User: The target is a rubrerythrin diiron-binding domain-containing protein from Chloroflexota: MNQQDRTIAALFDRLIRGEKATQTFYLRLSEMFAHEPRAAEVWWKLAADEASHIHLLEQAREGLTAEQLAAPADPEFLRVARNAAAHSPEEGLAQVQTLEDAYQLAHATEHTEFNAVFEVVISELFPVAVQRPFVRSQLQEHVDRLGALEPPEWRYSVVAKRGTEGEK
The starting design is a 74-residue minibinder: MPKHFQVINEDPKTPLVIADGVVKEGDTVTVPATEKQKEYLKGTVKVIDPFGKSIKYEFEKYDAETETIIYKKK

In silico complex, binder last:
């Protein structure tokens, strides 16, 4: 492993890849559950959150100098970011048969160390000072969207693609 | 499909604000008018769709009846 793999630039690359994988995951779920409009809306909103997270990471990276980007990143943050990039939630989509399956996969995805690293990185490196309670609140609202898929018995709805009926 | 987008202040010199936006007909986006949003989401904002496409919108008005901020596409 060379020094370029241990930099702030490498950290941003891994975080952005992780957010993009999660964005794709939620967009796929929105499509897979299009027949269940309440669920499709939740997945769509979660995907929109991920798009904004990517935007924030890109803006923060853009605000750093080449010297800052070449600086060593926290090794623990790198470990977390690499793990998220290596274990994309998209890999679980083939096993999703019900809304409960999707919910459990999303819940597991959102309850990882990744969100904590994102919070610190944005709070410390965004061009305009951002307070950690604000970032934490945004992440909490993001995770809380999954609450709209309760109660659990509703979550046994089966994945289906509607044929020619008024999709959209 | 739901038309929920993220609305982010454009000015890099003001505190970061992110709000849930709803796209309406007539190239408008509405945002709930909280104190934070009324203070920091005036002027130009970026409206980001779930695919990551970003478009600039301009503050149009505060609608006191609905307690929303209305933006219009540039």
């Amino acid at each position: 492993m060379n020094q370029q793999d241990r930099t702030i630039a490498a950290l941003f690359d891994r975080l952005i890849r992780g957010e993009k994988a999660t964005q794709t995951f939620y967009l796929r779920l929105s499509e897979m559950f299009a027949h269940e409009p309440r669920a499709a809306e939740v997945w769509w909103k979660l995907a929109a959150d991920e798009a904004s997270h990517i935007h924030l990471l890109e803006q923060a990276r853009e605000g750093l100098t080449a010297e800052q980007l070449a600086a060593p990143a926290d090794p623990e943050f790198l470990r977390v970011a690499r793990n998220a990039a290596a274990h994309s939630p998209e890999e679980g989509l083939a096993q999703v048969q019900t809304l409960e399956d999707a919910y459990q996969l999303a819940h597991a995805t959102e309850h990882t160390e990744f969100n904590a690293v994102f919070e610190v990185v944005i709070s410390e490196l965004f061009p305009v000072a951002v307070q950690r309670p604000f970032v934490r609140s945004q992440l909490q609202e993001h995770v809380d969207r999954l609450g709209a898929l309760e109660p659990p018995e509703w979550r046994y709805s089966v994945v289906a693609k509607r044929g020619t009926e008024g999709e959209k | 499909m739901p038309k929920h987008f993220q609305v982010i202040n454009e000015d890099p010199k003001t505190p970061l604000v992110i709000a849930d936006g709803v796209v309406k007909e007539g190239d408008t986006v509405t945002v709930p008018a909280t104190e934070k949003q009324k203070e920091y989401l005036k002027g130009t904002v970026k409206v980001i769709d779930p695919f990551g496409k970003s478009i600039k919108y301009e503050f149009e008005k505060y609608d006191a009846e609905t307690e929303t901020i209305i933006y219009k596409k540039k």
How does it sit?

Reply: Its strands and loops lie across the target's helices. Binder Pro50 and Phe51 rest against target Trp44, Leu16 meets a hydrophobic patch around target Phe126 and Phe134, and Asp20 forms a salt bridge with target Arg145. All structures and binding outcomes here are computed, not measured.

User: Binder Pro12 grazes target Val128, and Gly52 grazes target Gln23 and Ala51. Is the predicted effect of Pro12Tyr with Gly52Ala positive, negative or null?

Reply: Strongly negative. No reliable placement emerges. Proline and glycine both shape the backbone, so either change could be responsible.

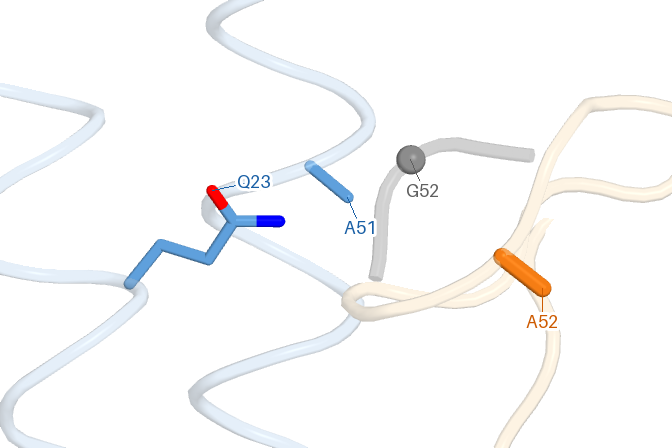
Gly52Ala overlaid on the earlier pose near target Gln23 and Ala51, with the old residue gray, the new orange and the target blue. Only one of the repeated predictions is pictured each time, with dashes for its possible hydrogen bonds; only those that persist from model to model count as bonds in the text.

User: Binder Leu16 touches target Leu56, Phe126, Val130 and Phe134. How does Leu16Ile affect predicted affinity?

Reply: It increases, and this design becomes the template, the basis for further changes. Ile16 keeps target Leu56 and Phe126 and adds packing and a backbone hydrogen bond with Gln131. Binder Pro15 now meets target Val128 and Phe134, so branching nearer the backbone may seat the whole loop better.

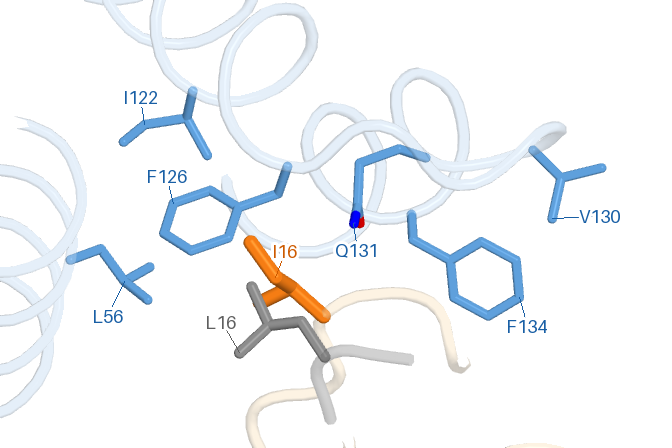
Leu16Ile among target Leu56, Phe126, Gln131 and Phe134.

User: Binder Ile8 contacts target Ser52, while Lys36 lies against target Phe134 and pairs with Glu141. Categorise Ile8Leu with Lys36Pro: enhancing, reducing or neutral.

Reply: Strongly affinity-reducing, by prediction. Leu8 shifts to target Leu56, and Pro36 makes no lasting contact. Proline removes the salt bridge and may strain the binder's helix, though the changes cannot be separated.

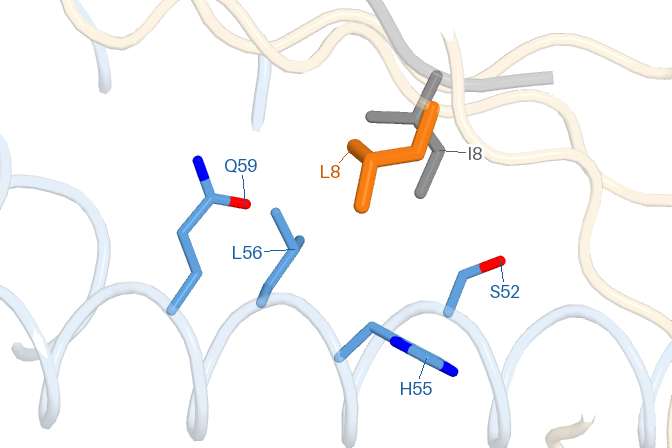
Ile8Leu near target Ser52 and Leu56.

User: Binder Ile48 rests on target His55. Is Ile48Val expected to be positive, negative or null?

Reply: Negative. Val48 touches target Ala51 instead, and binder Lys36 loses its salt bridge. Valine is probably too short to reach the histidine ring.

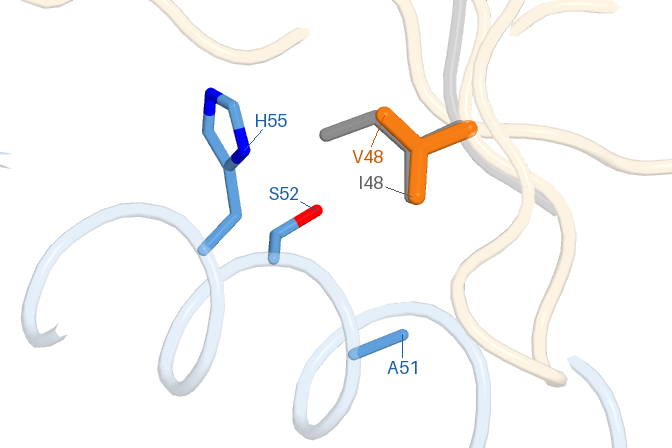
Ile48Val beside target Ala51 and His55.

User: Binder Ile16 meets target Leu56, Phe126 and Gln131, and Tyr40 meets target Phe134. Evaluate Ile16Met with Tyr40Glu.

Reply: Predicted affinity decreases sharply, and the binder's position becomes uncertain. Flexible methionine may fit less snugly, or glutamate may be unwelcome beside a hydrophobic ring.

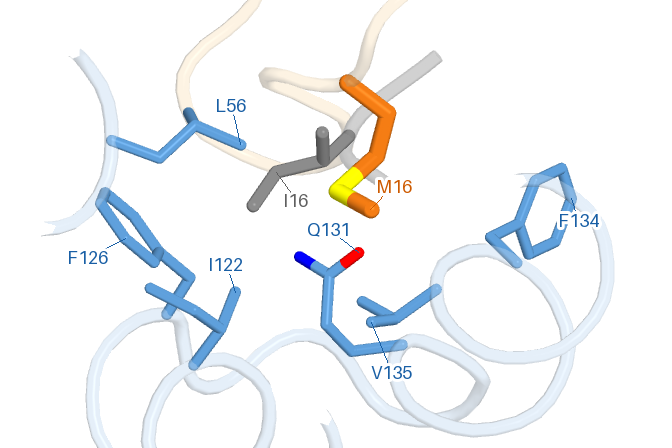
Ile16Met overlaid on the earlier pose near target Leu56, Phe126 and Gln131.

User: Binder His4 touches target Glu41 and Lys45, with a backbone hydrogen bond to Trp44. Which category fits His4Leu?

Reply: Affinity-neutral in the model, so the template stays. Leu4 keeps the bond to target Trp44 and the packing on Lys45, suggesting that the histidine ring is dispensable.

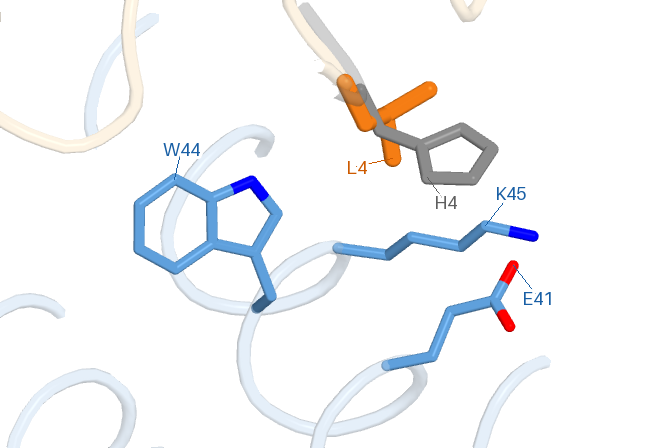
His4Leu beside target Glu41, Trp44 and Lys45.

User: Binder Pro12 only brushes target Val128. Is Pro12Thr alone positive, negative or null?

Reply: Strongly negative, with no dependable pose predicted. So faint a contact hardly explains that. Proline may instead hold the loop leading to binder Ile16 in shape.

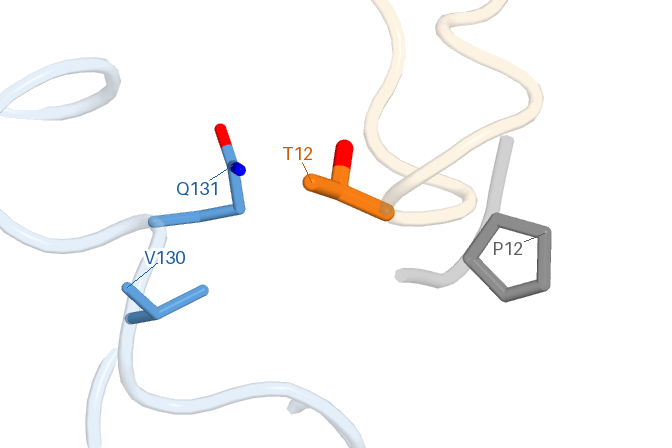
Pro12Thr with target Val130 and Gln131.

User: Binder Ile18 sits against target Ser52 and Gln138. What does Ile18His do to affinity?

Reply: Computed affinity falls steeply. His18 finds no stable contact, and binder Lys36 loses its salt bridge. A flat, polar ring probably cannot replace isoleucine's compact hydrophobic packing.

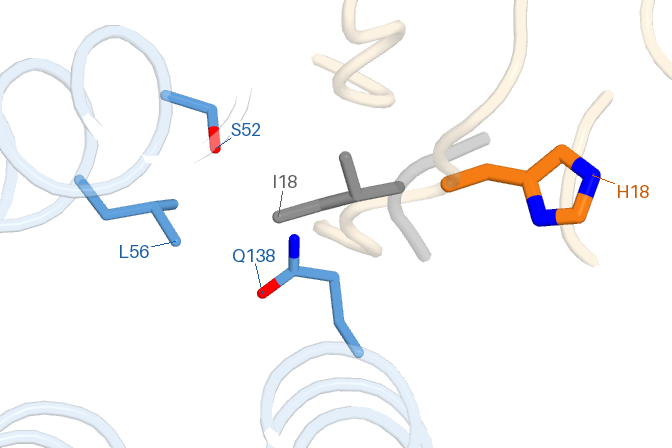
Ile18His near target Ser52, Leu56 and Gln138.

User: Categorise Ile18Gln, at that same site, together with Ser54Thr. Binder Ser54 has no consistent target contact.

Reply: Predicted to be strongly affinity-reducing. The binder has no well-defined position. This fits a preference for a nonpolar residue 18, although Thr54 may contribute.

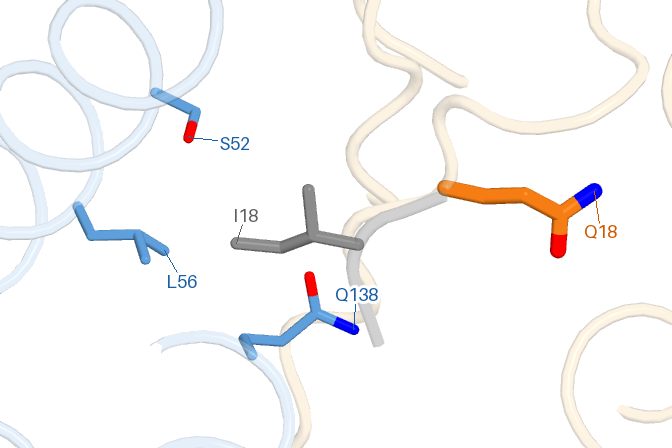
Ile18Gln near target Ser52, Leu56 and Gln138.

User: Binder Asp20 pairs with target Arg145 but lies near the like-charged Asp49. Is Asp20Glu positive, negative or null?

Reply: Strongly negative in the prediction. Glu20 bridges both target Lys45 and Arg145, yet binder Lys36 loses target Glu141, and binder His4 loses target Glu41. The longer side chain may nudge the binder out of place, though the contacts don't fully explain so large a drop.

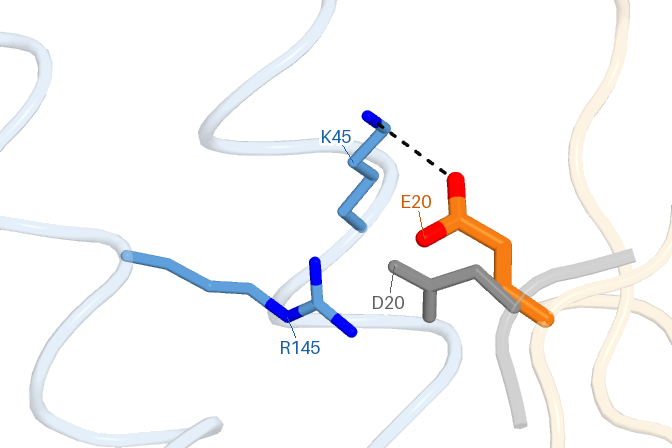
Asp20Glu with target Lys45 and Arg145.

User: Binder Lys36 contacts target Phe134 and Glu141. Evaluate Lys36Glu.

Reply: Expected affinity decreases. Glu36 holds neither contact, probably because target Glu141 repels it. New packing of binder Ile8 on target His55 and binder Ile18 on target Leu56 does not compensate.

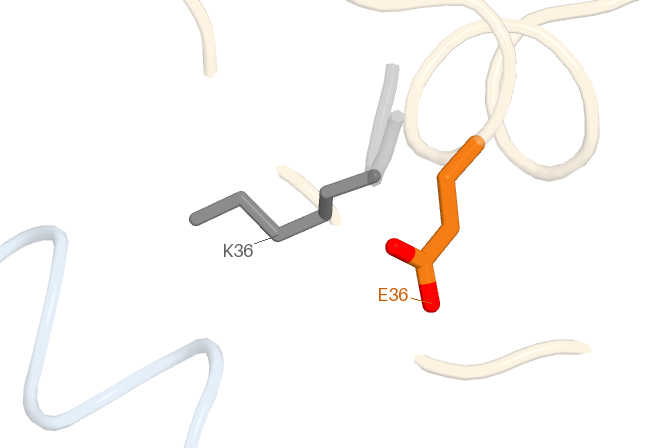
Lys36Glu with the old binder overlaid on the new pose and no target residue near enough to draw.

User: How would you categorise Asp20Leu, at the binder position facing target Arg145 and Asp49?

Reply: Strongly affinity-reducing, as modelled, with no credible pose. Leucine removes the repulsion but also the salt bridge. Taken with Asp20Glu, this suggests that both negative charge and short length matter.

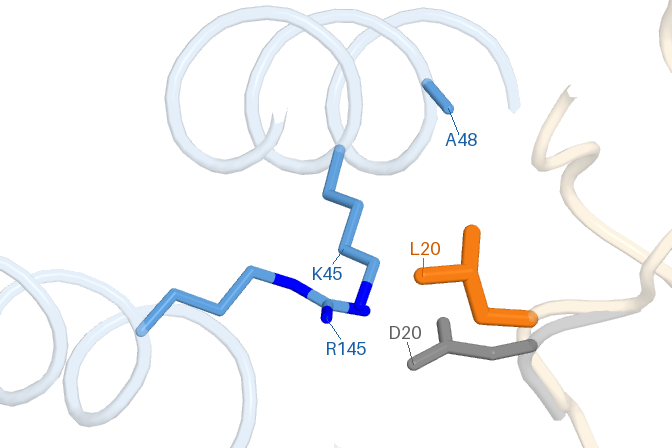
Asp20Leu overlaid on the earlier pose near target Lys45, Ala48 and Arg145.

User: Binder Phe51 touches target Leu27 and Trp44, while Ser54 has no regular partner. Is Phe51Trp with Ser54Lys positive, negative or null?

Reply: Positive by prediction, and this becomes the template, retaining Ile16. Trp51 offers a larger ring to the same residues, and Lys54 reaches target His55 and forms a salt bridge with Glu58. Either or both could account for the gain.

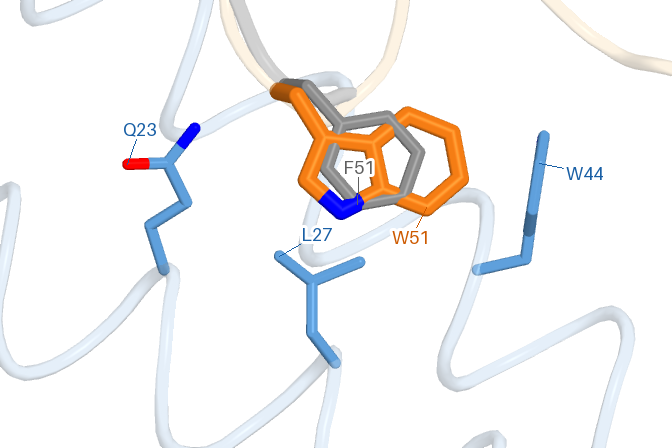
Phe51Trp beside target Gln23, Leu27 and Trp44.

User: Binder Phe5 leans on target Trp44, and Lys13 skims target Val128. Evaluate Phe5Asp with Lys13Arg.

Reply: Modelled affinity drops sharply, and no convincing complex forms. Replacing an aromatic ring with a charge beside tryptophan seems the likelier cause, but Arg13 is not tested alone.

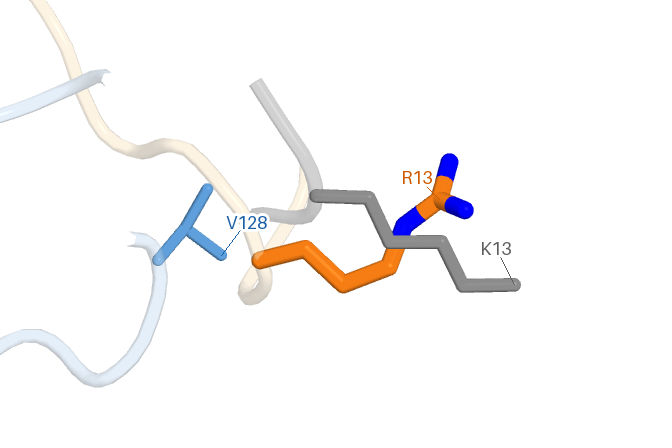
Lys13Arg near target Val128.

User: Binder Ile16 occupies the patch at target Leu56, Phe126 and Gln131. Binder Pro50 contacts target Trp44, Ala47 and Ala48, with a backbone hydrogen bond to Gln23. Categorise Ile16Glu with Pro50Ser.

Reply: Strongly affinity-reducing, by prediction. The binder adopts a different pose, with Glu16 just grazing target Ala51 and Ser50 just grazing target Pro133. Both changes put polar groups into largely nonpolar sites, so either could dislodge it.

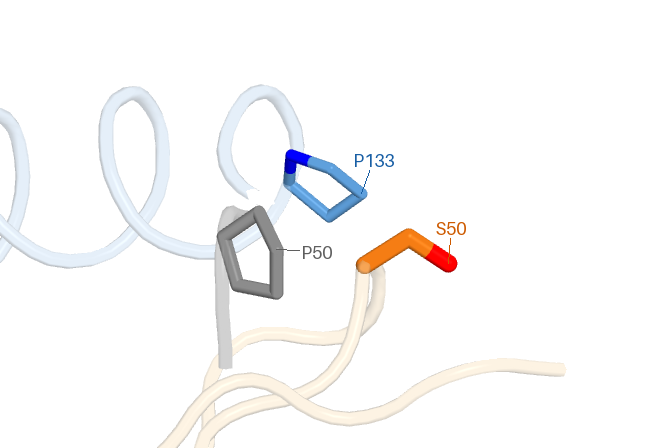
Pro50Ser near target Pro133, with the old binder overlaid on the new pose.

User: Binder His4 now hydrogen-bonds to target Glu41 as well as Trp44, and touches Lys45. Binder Lys54 engages target His55 and Glu58. Is His4Pro with Lys54Ser positive, negative or null?

Reply: The predicted effect is negative. Pro4 packs against target Trp44 but loses both hydrogen bonds, and Ser54 has no lasting partner. Since Leu4 was tolerated, proline's missing backbone NH may matter, as may the lost salt bridge.

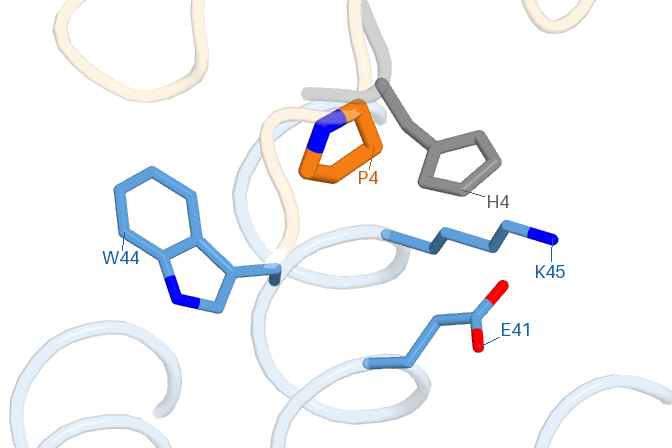
His4Pro beside target Glu41, Trp44 and Lys45.

User: Which design is best overall?

Reply: The template carrying Leu16Ile, Phe51Trp and Ser54Lys. It has a confidently modelled interface and is predicted to bind far better than the starting design.
Its sequence is: MPKHFQVINEDPKTPIVIADGVVKEGDTVTVPATEKQKEYLKGTVKVIDPWGKKIKYEFEKYDAETETIIYKKK

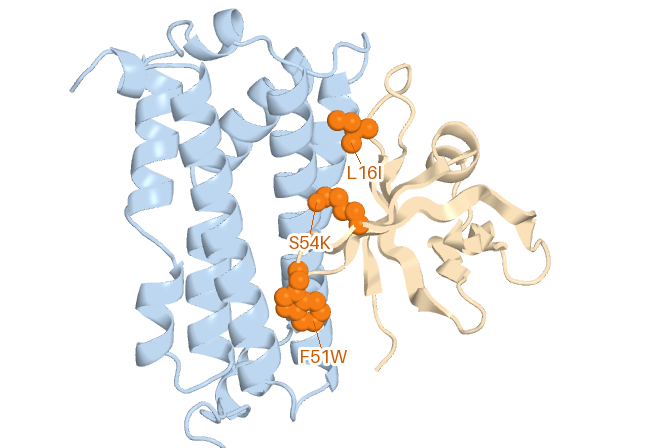
The final complex, with the target pale blue, the binder pale orange and the changed side chains as orange spheres.

User: What does this target want from a binder?

Reply: The predictions favor hydrophobic packing in two areas. Around target Trp44, the best design uses binder Phe5, Pro50 and Trp51, plus a backbone hydrogen bond from position 4, where histidine or leucine serves. Around target Leu56, Phe126 and Phe134, it uses binder Pro15, Ile16 and Tyr40, with isoleucine preferred to leucine at 16. Isoleucine is also favored at binder 18, against target Ser52 and Gln138, and at 48, where it reaches target His55.

They also favor matched charges: a short acid at binder 20 for target Arg145, lysine at 36 for target Glu141 and, less certainly, lysine at 54 for target Glu58.

They argue against polar replacements at the hydrophobic positions, shortening binder Ile48, lengthening or neutralising Asp20, reversing the charge of Lys36, and replacing Pro12, which seems to matter despite its slight contact with the target.